# Designing a minibinder against a MarR family regulator

The target is a MarR family winged helix-turn-helix transcriptional regulator from Ferrovibrio sp., possibly a single domain of the full protein.

Target sequence: MKADLALLLKQAERLIDTQLVSVLREDDLSAEEWRVLHILSDGTGRSMSELAAEAVFNLPALSKLVDRLVSRALLFRAPDQADRRKVLVFVSDRGLSLHRRLKPDVEASSEAFLANVSHNRMEQLIRLLNGFIRDTRPSRSDRT

Starting binder, 91 residues: MSSIISEFKEDIIESLKILGFPEAEELEKLSDEEFVELLAKSLSRRGLEDSSDYRNYRLYDFYYYMYRQYRKKYEDNEELKALDEAIEKNQ

Folding the sequences together gives this model.
């Protein structure tokens, strides 16, 4: 049972992403690009390191992904006004409009995908995963 | 001492250099009056509607972000109110 945990998590993620990809295809977005848009949709700028942590994504791959979204005018960069050496990434008005339009479709696809899974079982799974992540997360003594 | 408009222009130029946009060199050549005209056009809805290039959308959001930061910083400033009026005239 324990030996297969990583594989099970990969399989579950792939199934979830497959449904997400089908919703996003007409707008040429990957699941990862959607997650970045979703994180930035609150209007708050993030450094690349902050965004990588929130998106659970490595910095080199995230940088390429952000560059692609910037080239599509869905994101933009600007210096942080409090520390101009720090460059922040923001969602653009166009990116926010796209996010607002797609969000109901993403939510509906997620509901349809999970229609055959009991609500209680899904709640239990989420609770167990959160507990697992909490119990196995390395402690940190400093935040930058 | 520089005016608020001159300070704003220099901030935009510096930011474009940090971000690697060649438009920084173009802006350095402009007078403050020419800068205000360019910015008002870039921030107008008409300027946005005339653009077919996604890179122009990117510049719009950056300019708008910088403008909002300055309006927030200098809420009652007369020079920035004049810029507001220039933007409205280009609608």
């Amino acid at each position: 049972m324990k030996a297969d945990l990583a594989l099970l998590l990969k399989q579950a993620e792939r199934l979830i992403d497959t449904q997400l990809v089908s919703v996003l295809r007409e707008d040429d977005l990957s699941a990862e690009e959607w997650r970045v848009l979703h994180i930035l949709s609150d209007g708050t700028g993030r450094s690349m390191s902050e965004l990588a942590a929130e998106a659970v994504f490595n910095l080199p791959a995230l940088s390429k992904l952000v560059d692609r979204l910037v080239s599509r005018a869905l994101l933009f960069r600007a210096p942080d006004q409090a520390d101009r050496r720090k460059v922040l990434v923001f969602v653009s008005d166009r990116g926010l409009s796209l996010h607002r339009r797609l969000k109901p479709d993403v939510e509906a696809s997620s509901e349809a995908f999970l229609a055959n899974v009991s609500h209680n079982r899904m709640e239990q799974l989420i609770r167990l995963l959160n507990g697992f992540i909490r119990d196995t997360r390395p402690s940190r003594s400093d935040r930058t | 001492m520089s005016s608020i408009i001159s300070e704003f222009k220099e901030d935009i130029i510096e930011s474009l250099k940090i971000l690697g946009f060649p438009e920084a060199e173009e802006l350095e050549k402009l007078s403050d009056e020419e800068f205000v005209e360019l910015l008002a056009k870039s921030l107008s809805r008409r300027g946005l509607e005339d653009s077919s290039d996604y890179r122009n959308y990117r510049l719009y959001d950056f300019y708008y972000y910088m403008y909002r930061q300055y309006r927030k910083k200098y809420e009652d400033n007369e020079e920035l109110k004049a810029l507001d009026e220039a933007i409205e005239k280009n609608q």

The site centers on the target's strands carrying Phe76, Arg77, Ala78, Pro79, Val87 and Phe90, bordered by helices and by loop residues Gln81, Arg84 and Ser92. The binder meets it with helices 1 and 5.

All structures and binding effects here are computed, and would need experiments to confirm them. Each step makes one or more changes to the parent, the best binder so far, and is compared with it.

## Step 1: p.Tyr54Glu

Binder Tyr54, in helix 5, only grazes target Arg94. With glutamate here, the design is predicted to bind about as well as the parent. Glu54 lies against target Arg72 and forms a salt bridge with Arg94. Exposed charge pairs often gain little over hydration, which may be why this one brings no advantage. The parent stays.

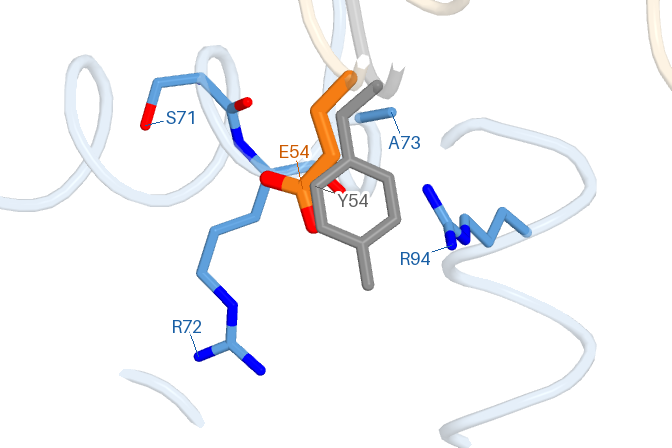
The p.Tyr54Glu change near target Arg72 and Arg94, with the old side chain gray, the new one orange and target residues blue. The close-ups each come from a single predicted structure, whose polar contacts are dashed; a bond that most other predictions lack is treated as absent in the text.

## Step 2: p.Asp11Met and p.Phe62Tyr

In the binder, Asp11 of helix 1 brushes target Arg84, and Phe62 of helix 5 rests on target Ala78. The variant is a far poorer predicted binder, with no reliable placement on the target. Losing an acid near arginine or pushing a hydroxyl into a nonpolar contact could be responsible. Neither change is kept.

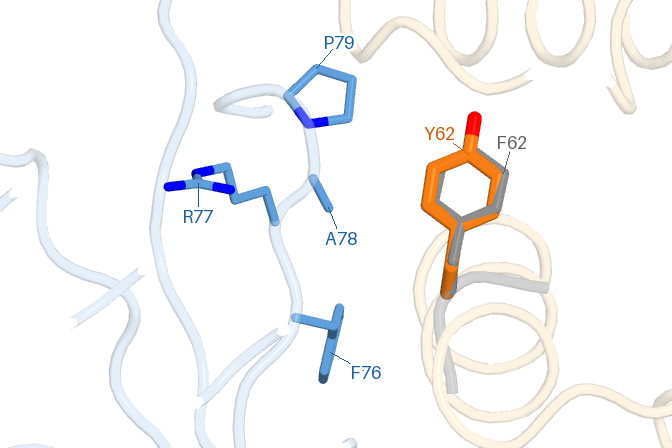
The p.Phe62Tyr change beside target Phe76, Arg77, Ala78 and Pro79.

## Step 3: p.Asp61His

Binder Asp61, in helix 5, packs against target Phe76 and Ser92, close to the like charge of Asp93. Histidine is predicted to bind far worse and is dropped. The complex cannot be modelled with confidence. Removing the repulsion is evidently not enough, and the ring may fit poorly here.

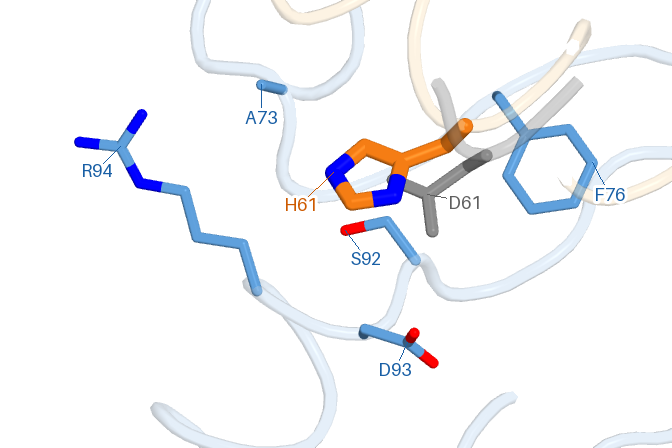
The p.Asp61His change near target Phe76, Ser92 and Asp93.

## Step 4: p.Ser15Arg

Binder Ser15, in helix 1, touches target Pro79 and hydrogen-bonds to Arg84. Arginine makes a much poorer predicted binder, so serine stays. No dependable arrangement emerges, plausibly because a long cation replaces a small hydrogen-bonding group beside a target arginine.

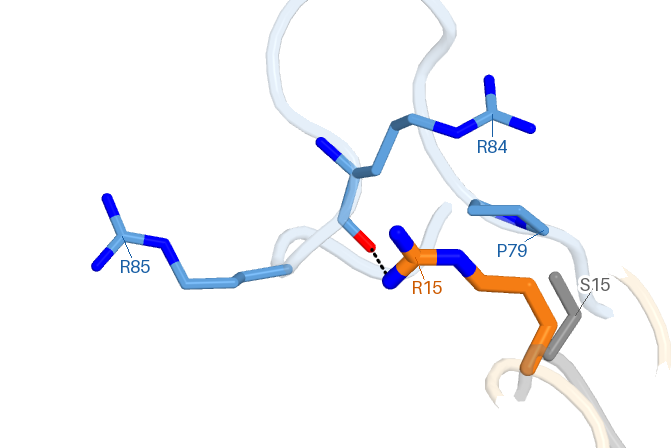
The p.Ser15Arg change near target Pro79, Arg84 and Arg85.

## Step 5: p.Glu14Asn and p.Leu19Phe

On binder helix 1, Glu14 has a marginal contact with target Arg84, while Leu19 nestles among target Arg77, Ala78, Pro79 and Val87. Predicted binding is essentially unchanged. Asn14 makes no lasting contact, and Phe19 keeps the leucine's partners except Pro79, which binder Met66 now touches. A larger hydrophobe seems tolerated here, but the parent is retained.

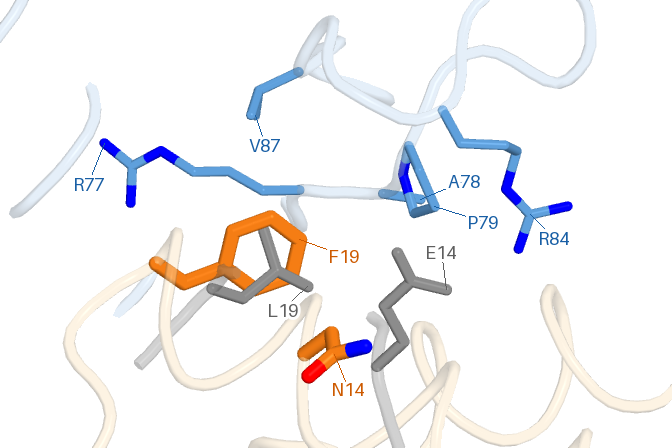
The p.Leu19Phe and p.Glu14Asn changes with target Arg77, Pro79, Arg84 and Val87.

## Step 6: p.Leu19Tyr and p.Gln69Arg

Binder Leu19 covers the patch around target Pro79 and Val87, and Gln69, in helix 5, leans on target Gln81. This design is predicted to bind worse and is set aside. Its position on the target is uncertain. Since phenylalanine was tolerated at 19, the tyrosine hydroxyl is a suspect, but so is the new charge at 69.

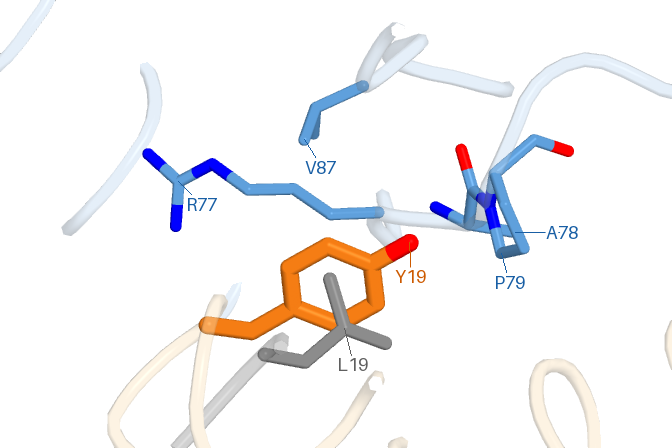
The p.Leu19Tyr change among target Arg77, Ala78, Pro79 and Val87.

## Step 7: p.Tyr57His

Binder Tyr57, in helix 5, skims target Ala73 and Arg94. The histidine variant is neither a better nor a poorer predicted binder. His57 has no persistent target contact, suggesting that the tyrosine's light touch contributes little in this parent, which remains in place.

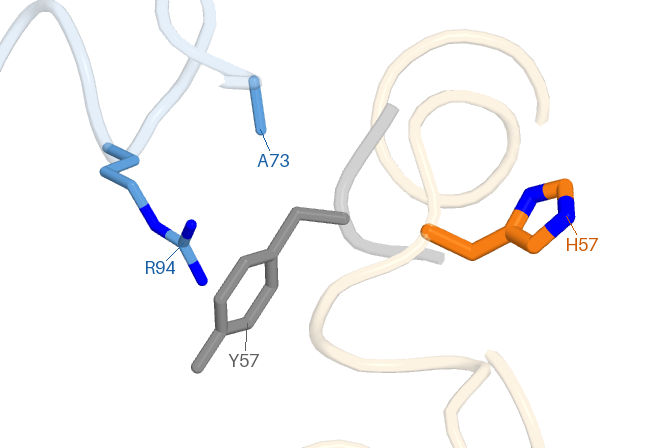
The p.Tyr57His change near target Ala73 and Arg94.

## Step 8: p.Arg58Asn

Binder Arg58, in helix 5, holds no stable contact with the target. With asparagine, the design is predicted to bind better and becomes the parent. Asn58 lightly touches target Val70, Ala73, Leu75 and Phe76, and binder Tyr54 now packs against target Ser71. A short, neutral side chain probably lets the helix settle closer to this arginine-rich surface.

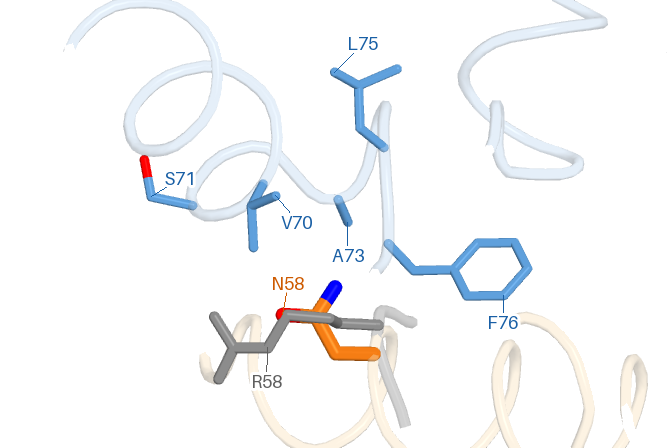
The p.Arg58Asn change facing target Val70, Ala73, Leu75 and Phe76.

## Step 9: p.Asp61Tyr and p.Tyr65His

Binder Asp61 sits against target Phe76 and Ser92, and Tyr65, a turn along helix 5, covers target Phe76, Ala78 and Phe90. The result is a poorer predicted binder and is not kept. Tyr61 adds target Ala73 to its partners, and His65 retains those of the tyrosine. The contacts do not explain the loss, though bulk at 61 is one possibility.

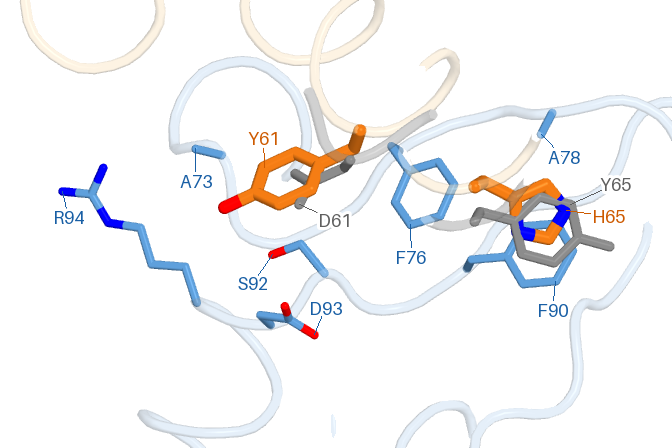
The p.Tyr65His and p.Asp61Tyr changes around target Phe76, Ala78, Phe90 and Ser92.

## Step 10: p.Leu19Ala and p.Asp61Glu

Binder Leu19 packs on the target strands around Val87, and Asp61 on target Phe76 and Ser92. The pair is predicted to bind far worse, and no convincing complex forms. Alanine removes most of a hydrophobic contact, while glutamate lengthens an acid near target Asp93; either could do the damage. The parent stands.

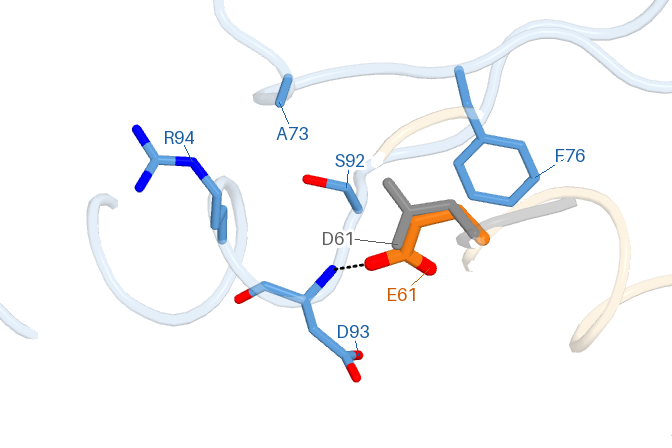
The p.Asp61Glu change near target Phe76, Ser92 and Asp93.

## Step 11: p.Leu38Tyr and p.Phe62Met

Binder Leu38, in helix 3, has no regular target contact, whereas Phe62 rests on target Ala78. Together the changes give a better predicted binder, and both carry forward. Tyr38 also makes no lasting contact, and Met62 still meets Ala78. Flexible methionine may fit that small surface more easily, or Tyr38 may act through the binder's fold; this step cannot separate them.

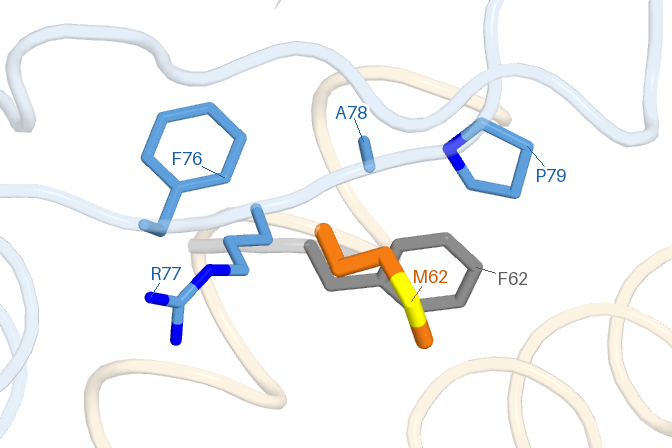
The p.Phe62Met change beside target Phe76, Arg77, Ala78 and Pro79.

## Step 12: p.Asp11Asn and p.Tyr65Phe

In this parent, binder Asp11 packs against target Arg84 and forms a salt bridge with it. Binder Tyr65 lies over target Phe76, Ala78 and Phe90. The variant is predicted to bind worse and is dropped. Phe65 keeps the same partners, but Asn11 touches Arg84 without the bridge, and binder Tyr54 loses target Val70. The missing charge is a plausible cause, although the missing hydroxyl may also matter.

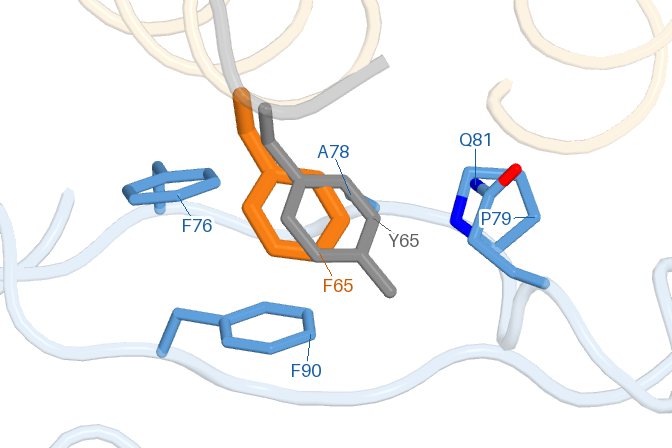
The p.Tyr65Phe change over target Phe76, Ala78 and Phe90.

## Step 13: p.Tyr57Lys and p.Tyr65Trp

Binder Tyr57 now packs on target Ala73, and Tyr65 on target Phe76, Ala78 and Phe90. A far poorer predicted binder results, so the parent stays. Lys57 keeps Ala73 but puts a positive charge near target Arg94. Trp65 extends to target Gln81, and binder Asn58 packs on target Phe76. Repulsion or an oversized ring may outweigh these added contacts.

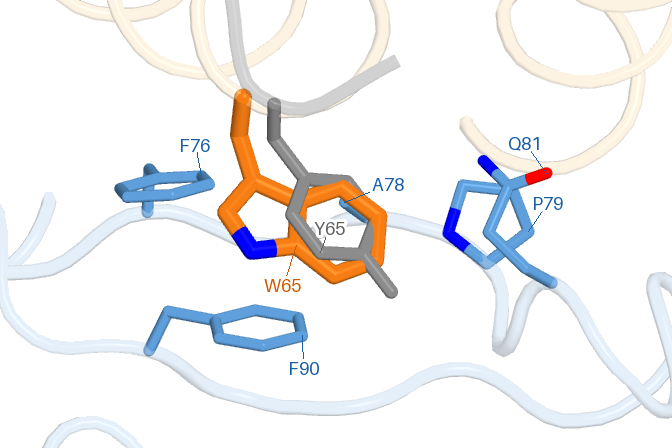
The p.Tyr65Trp change with target Phe76, Ala78, Gln81 and Phe90.

## Step 14: p.Asp11Val and p.Arg45Leu

Binder Asp11 pairs with target Arg84, and Arg45, in a binder loop, just reaches target Asp93. The design is predicted to bind worse and is discarded. Val11 only packs against Arg84, and Leu45 has no steady partner. Binder Glu14 and Arg46 form salt bridges with target Arg84 and Asp93, respectively, but apparently do not compensate. As in step 12, losing Asp11 may contribute.

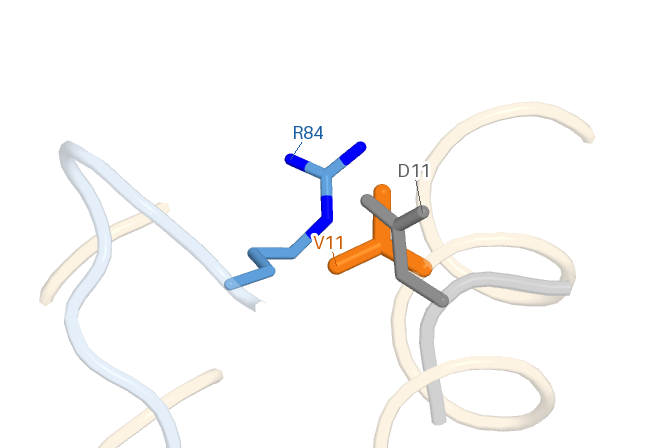
The p.Asp11Val change beside target Arg84.

## Step 15: p.Asp61Asn

Binder Asp61 contacts target Phe76 and Ser92. Its neutral counterpart is predicted to bind far worse, and the parent is kept. Asn61 holds Phe76 but loses Ser92. Binder Tyr54 moves from target Val70 to Arg72 and Ala73, and binder Glu14 gains a salt bridge with target Arg84. In this background, the amide seems to unsettle the seating of helix 5.

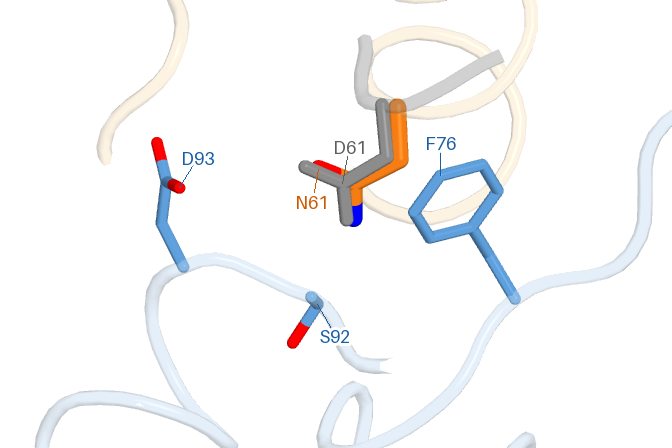
The p.Asp61Asn change near target Phe76, Ser92 and Asp93.

## Step 16: p.Tyr57Asn and p.Asp61Asn

Binder Tyr57 rests on target Ala73, and Asp61 on target Phe76 and Ser92. This combination is a better predicted binder and becomes the parent.

The binder shifts on the target. Asn57 hydrogen-bonds to the backbone of target Ser71 while keeping Ala73, and Asn61 touches both Phe76 and Ser92. Binder Ile18 gains packing on target Pro79 and Arg84, and Tyr54 on target Asp67. Binder Tyr65 gives up target Ala78, and Gln69 leaves target Gln81.

Only p.Tyr57Asn distinguishes this design from step 15, so it reverses that loss, perhaps by anchoring a position that suits Asn61. Whether it would help with Asp61 still present is untested.

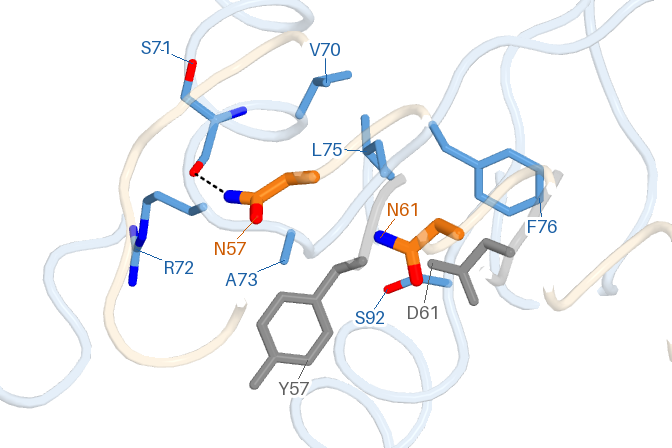
The p.Asp61Asn and p.Tyr57Asn changes with target Ser71, Ala73, Phe76 and Ser92.

## Step 17: p.Ile18Thr and p.Tyr65His

Binder Ile18, in helix 1, contacts target Pro79 and Arg84, while Tyr65 contacts target Phe76 and Phe90. The variant is predicted to bind much as the parent does and is not adopted. Thr18 keeps only Pro79, His65 keeps both phenylalanines, and binder Gln69 gains a hydrogen bond to target Gln81. Small losses and gains may cancel.

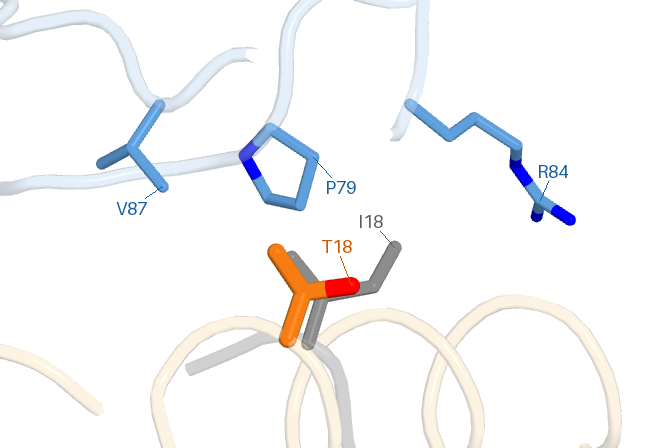
The p.Ile18Thr change near target Pro79, Arg84 and Val87.

## Step 18: p.Ser44Ala and p.Asp53Ala

Binder Ser44, in helix 3, has no consistent target contact, and the binder's loop residue Asp53 grazes target Ser71. The double alanine is a poorer predicted binder, leaving the parent in place. Neither alanine engages the target. Binder Asn61 loses target Ser92, and the salt bridge to target Asp93 passes from binder Arg68 to Arg46. The effect looks indirect, perhaps because Asp53 helps position helix 5.

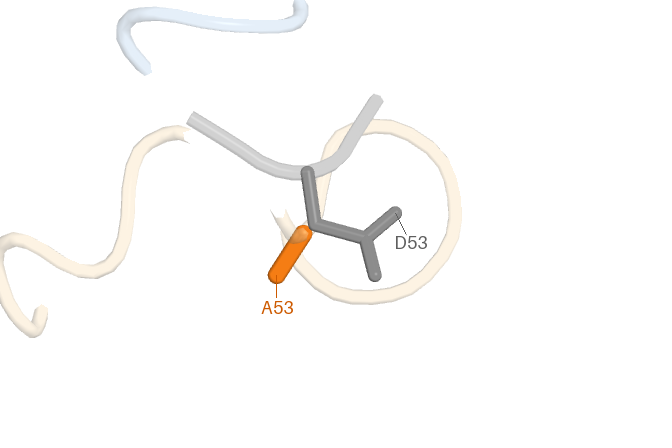
The p.Asp53Ala change, with no target residue close enough to be drawn.

## Step 19: p.Tyr54Met and p.Asn61Ile

Binder Tyr54 packs on target Asp67 and Val70 and hydrogen-bonds to Arg77, while Asn61 meets target Phe76 and Ser92. The design is predicted to bind worse and is not carried forward. Met54 adds target Ser71 but loses the hydrogen bond. Ile61 adds target Ala73, which binder Asn57 no longer touches. The extra nonpolar contact may not repay the lost bond or the disturbance to Asn57.

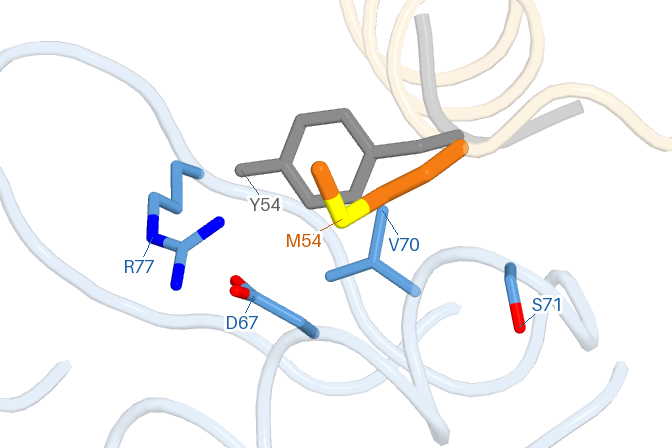
The p.Tyr54Met change with target Asp67, Val70, Ser71 and Arg77.

## The final design and what this target wants

The best design comes from step 16 and carries p.Leu38Tyr, p.Tyr57Asn, p.Arg58Asn, p.Asp61Asn and p.Phe62Met. It is predicted to bind far better than the starting binder, with a confidently modelled interface.

Final sequence: MSSIISEFKEDIIESLKILGFPEAEELEKLSDEEFVEYLAKSLSRRGLEDSSDYRNNNLYNMYYYMYRQYRKKYEDNEELKALDEAIEKNQ

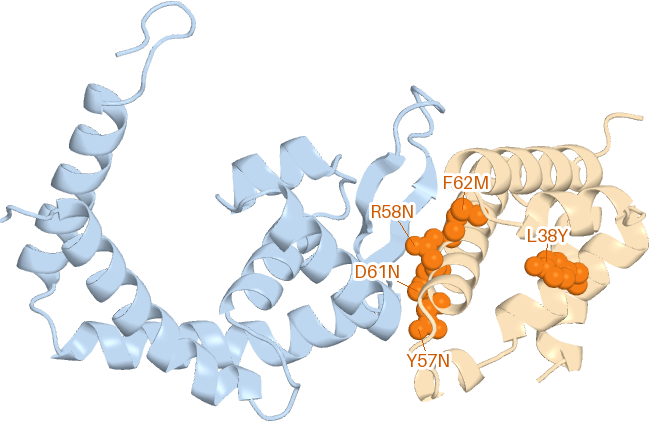
The final complex, with the target pale blue, the binder pale orange and side chains that differ from the start as orange spheres.

Along binder helix 5, the predictions favor short, neutral, polar side chains. Asn57 hydrogen-bonds to the backbone of target Ser71. Asn58 does the same with target Arg77 and packs against it, Val70 and Phe76. Asn61 fits against target Phe76 and Ser92, but is favored only alongside Asn57.

Larger binder residues flank this group. Tyr54 packs on target Asp67 and Val70 and hydrogen-bonds to Arg77, Met62 offers a flexible hydrophobe to target Ala78, and Arg68 pairs with target Asp93. Position 65 suits a ring over target Phe76 and Phe90, with histidine tolerated in one combination.

On binder helix 1, the predictions favor small, polar Ser15 by target Pro79 and Arg84, and a sizeable hydrophobe at 19 against target Arg77 and Val87. Ile18 adds packing on target Pro79 and Arg84. Asp11 is worth keeping, although its final link to Arg84 is a backbone hydrogen bond: every variant replacing it, always with a second change, is predicted to bind worse.

The predictions argue against arginine at binder positions 15 and 58 and histidine at 61. From paired changes, they also caution against lysine at 57, tryptophan at 65, alanine or tyrosine at 19, and longer or bulkier residues at 61. On this target, added contacts alone do not reliably make a better predicted binder.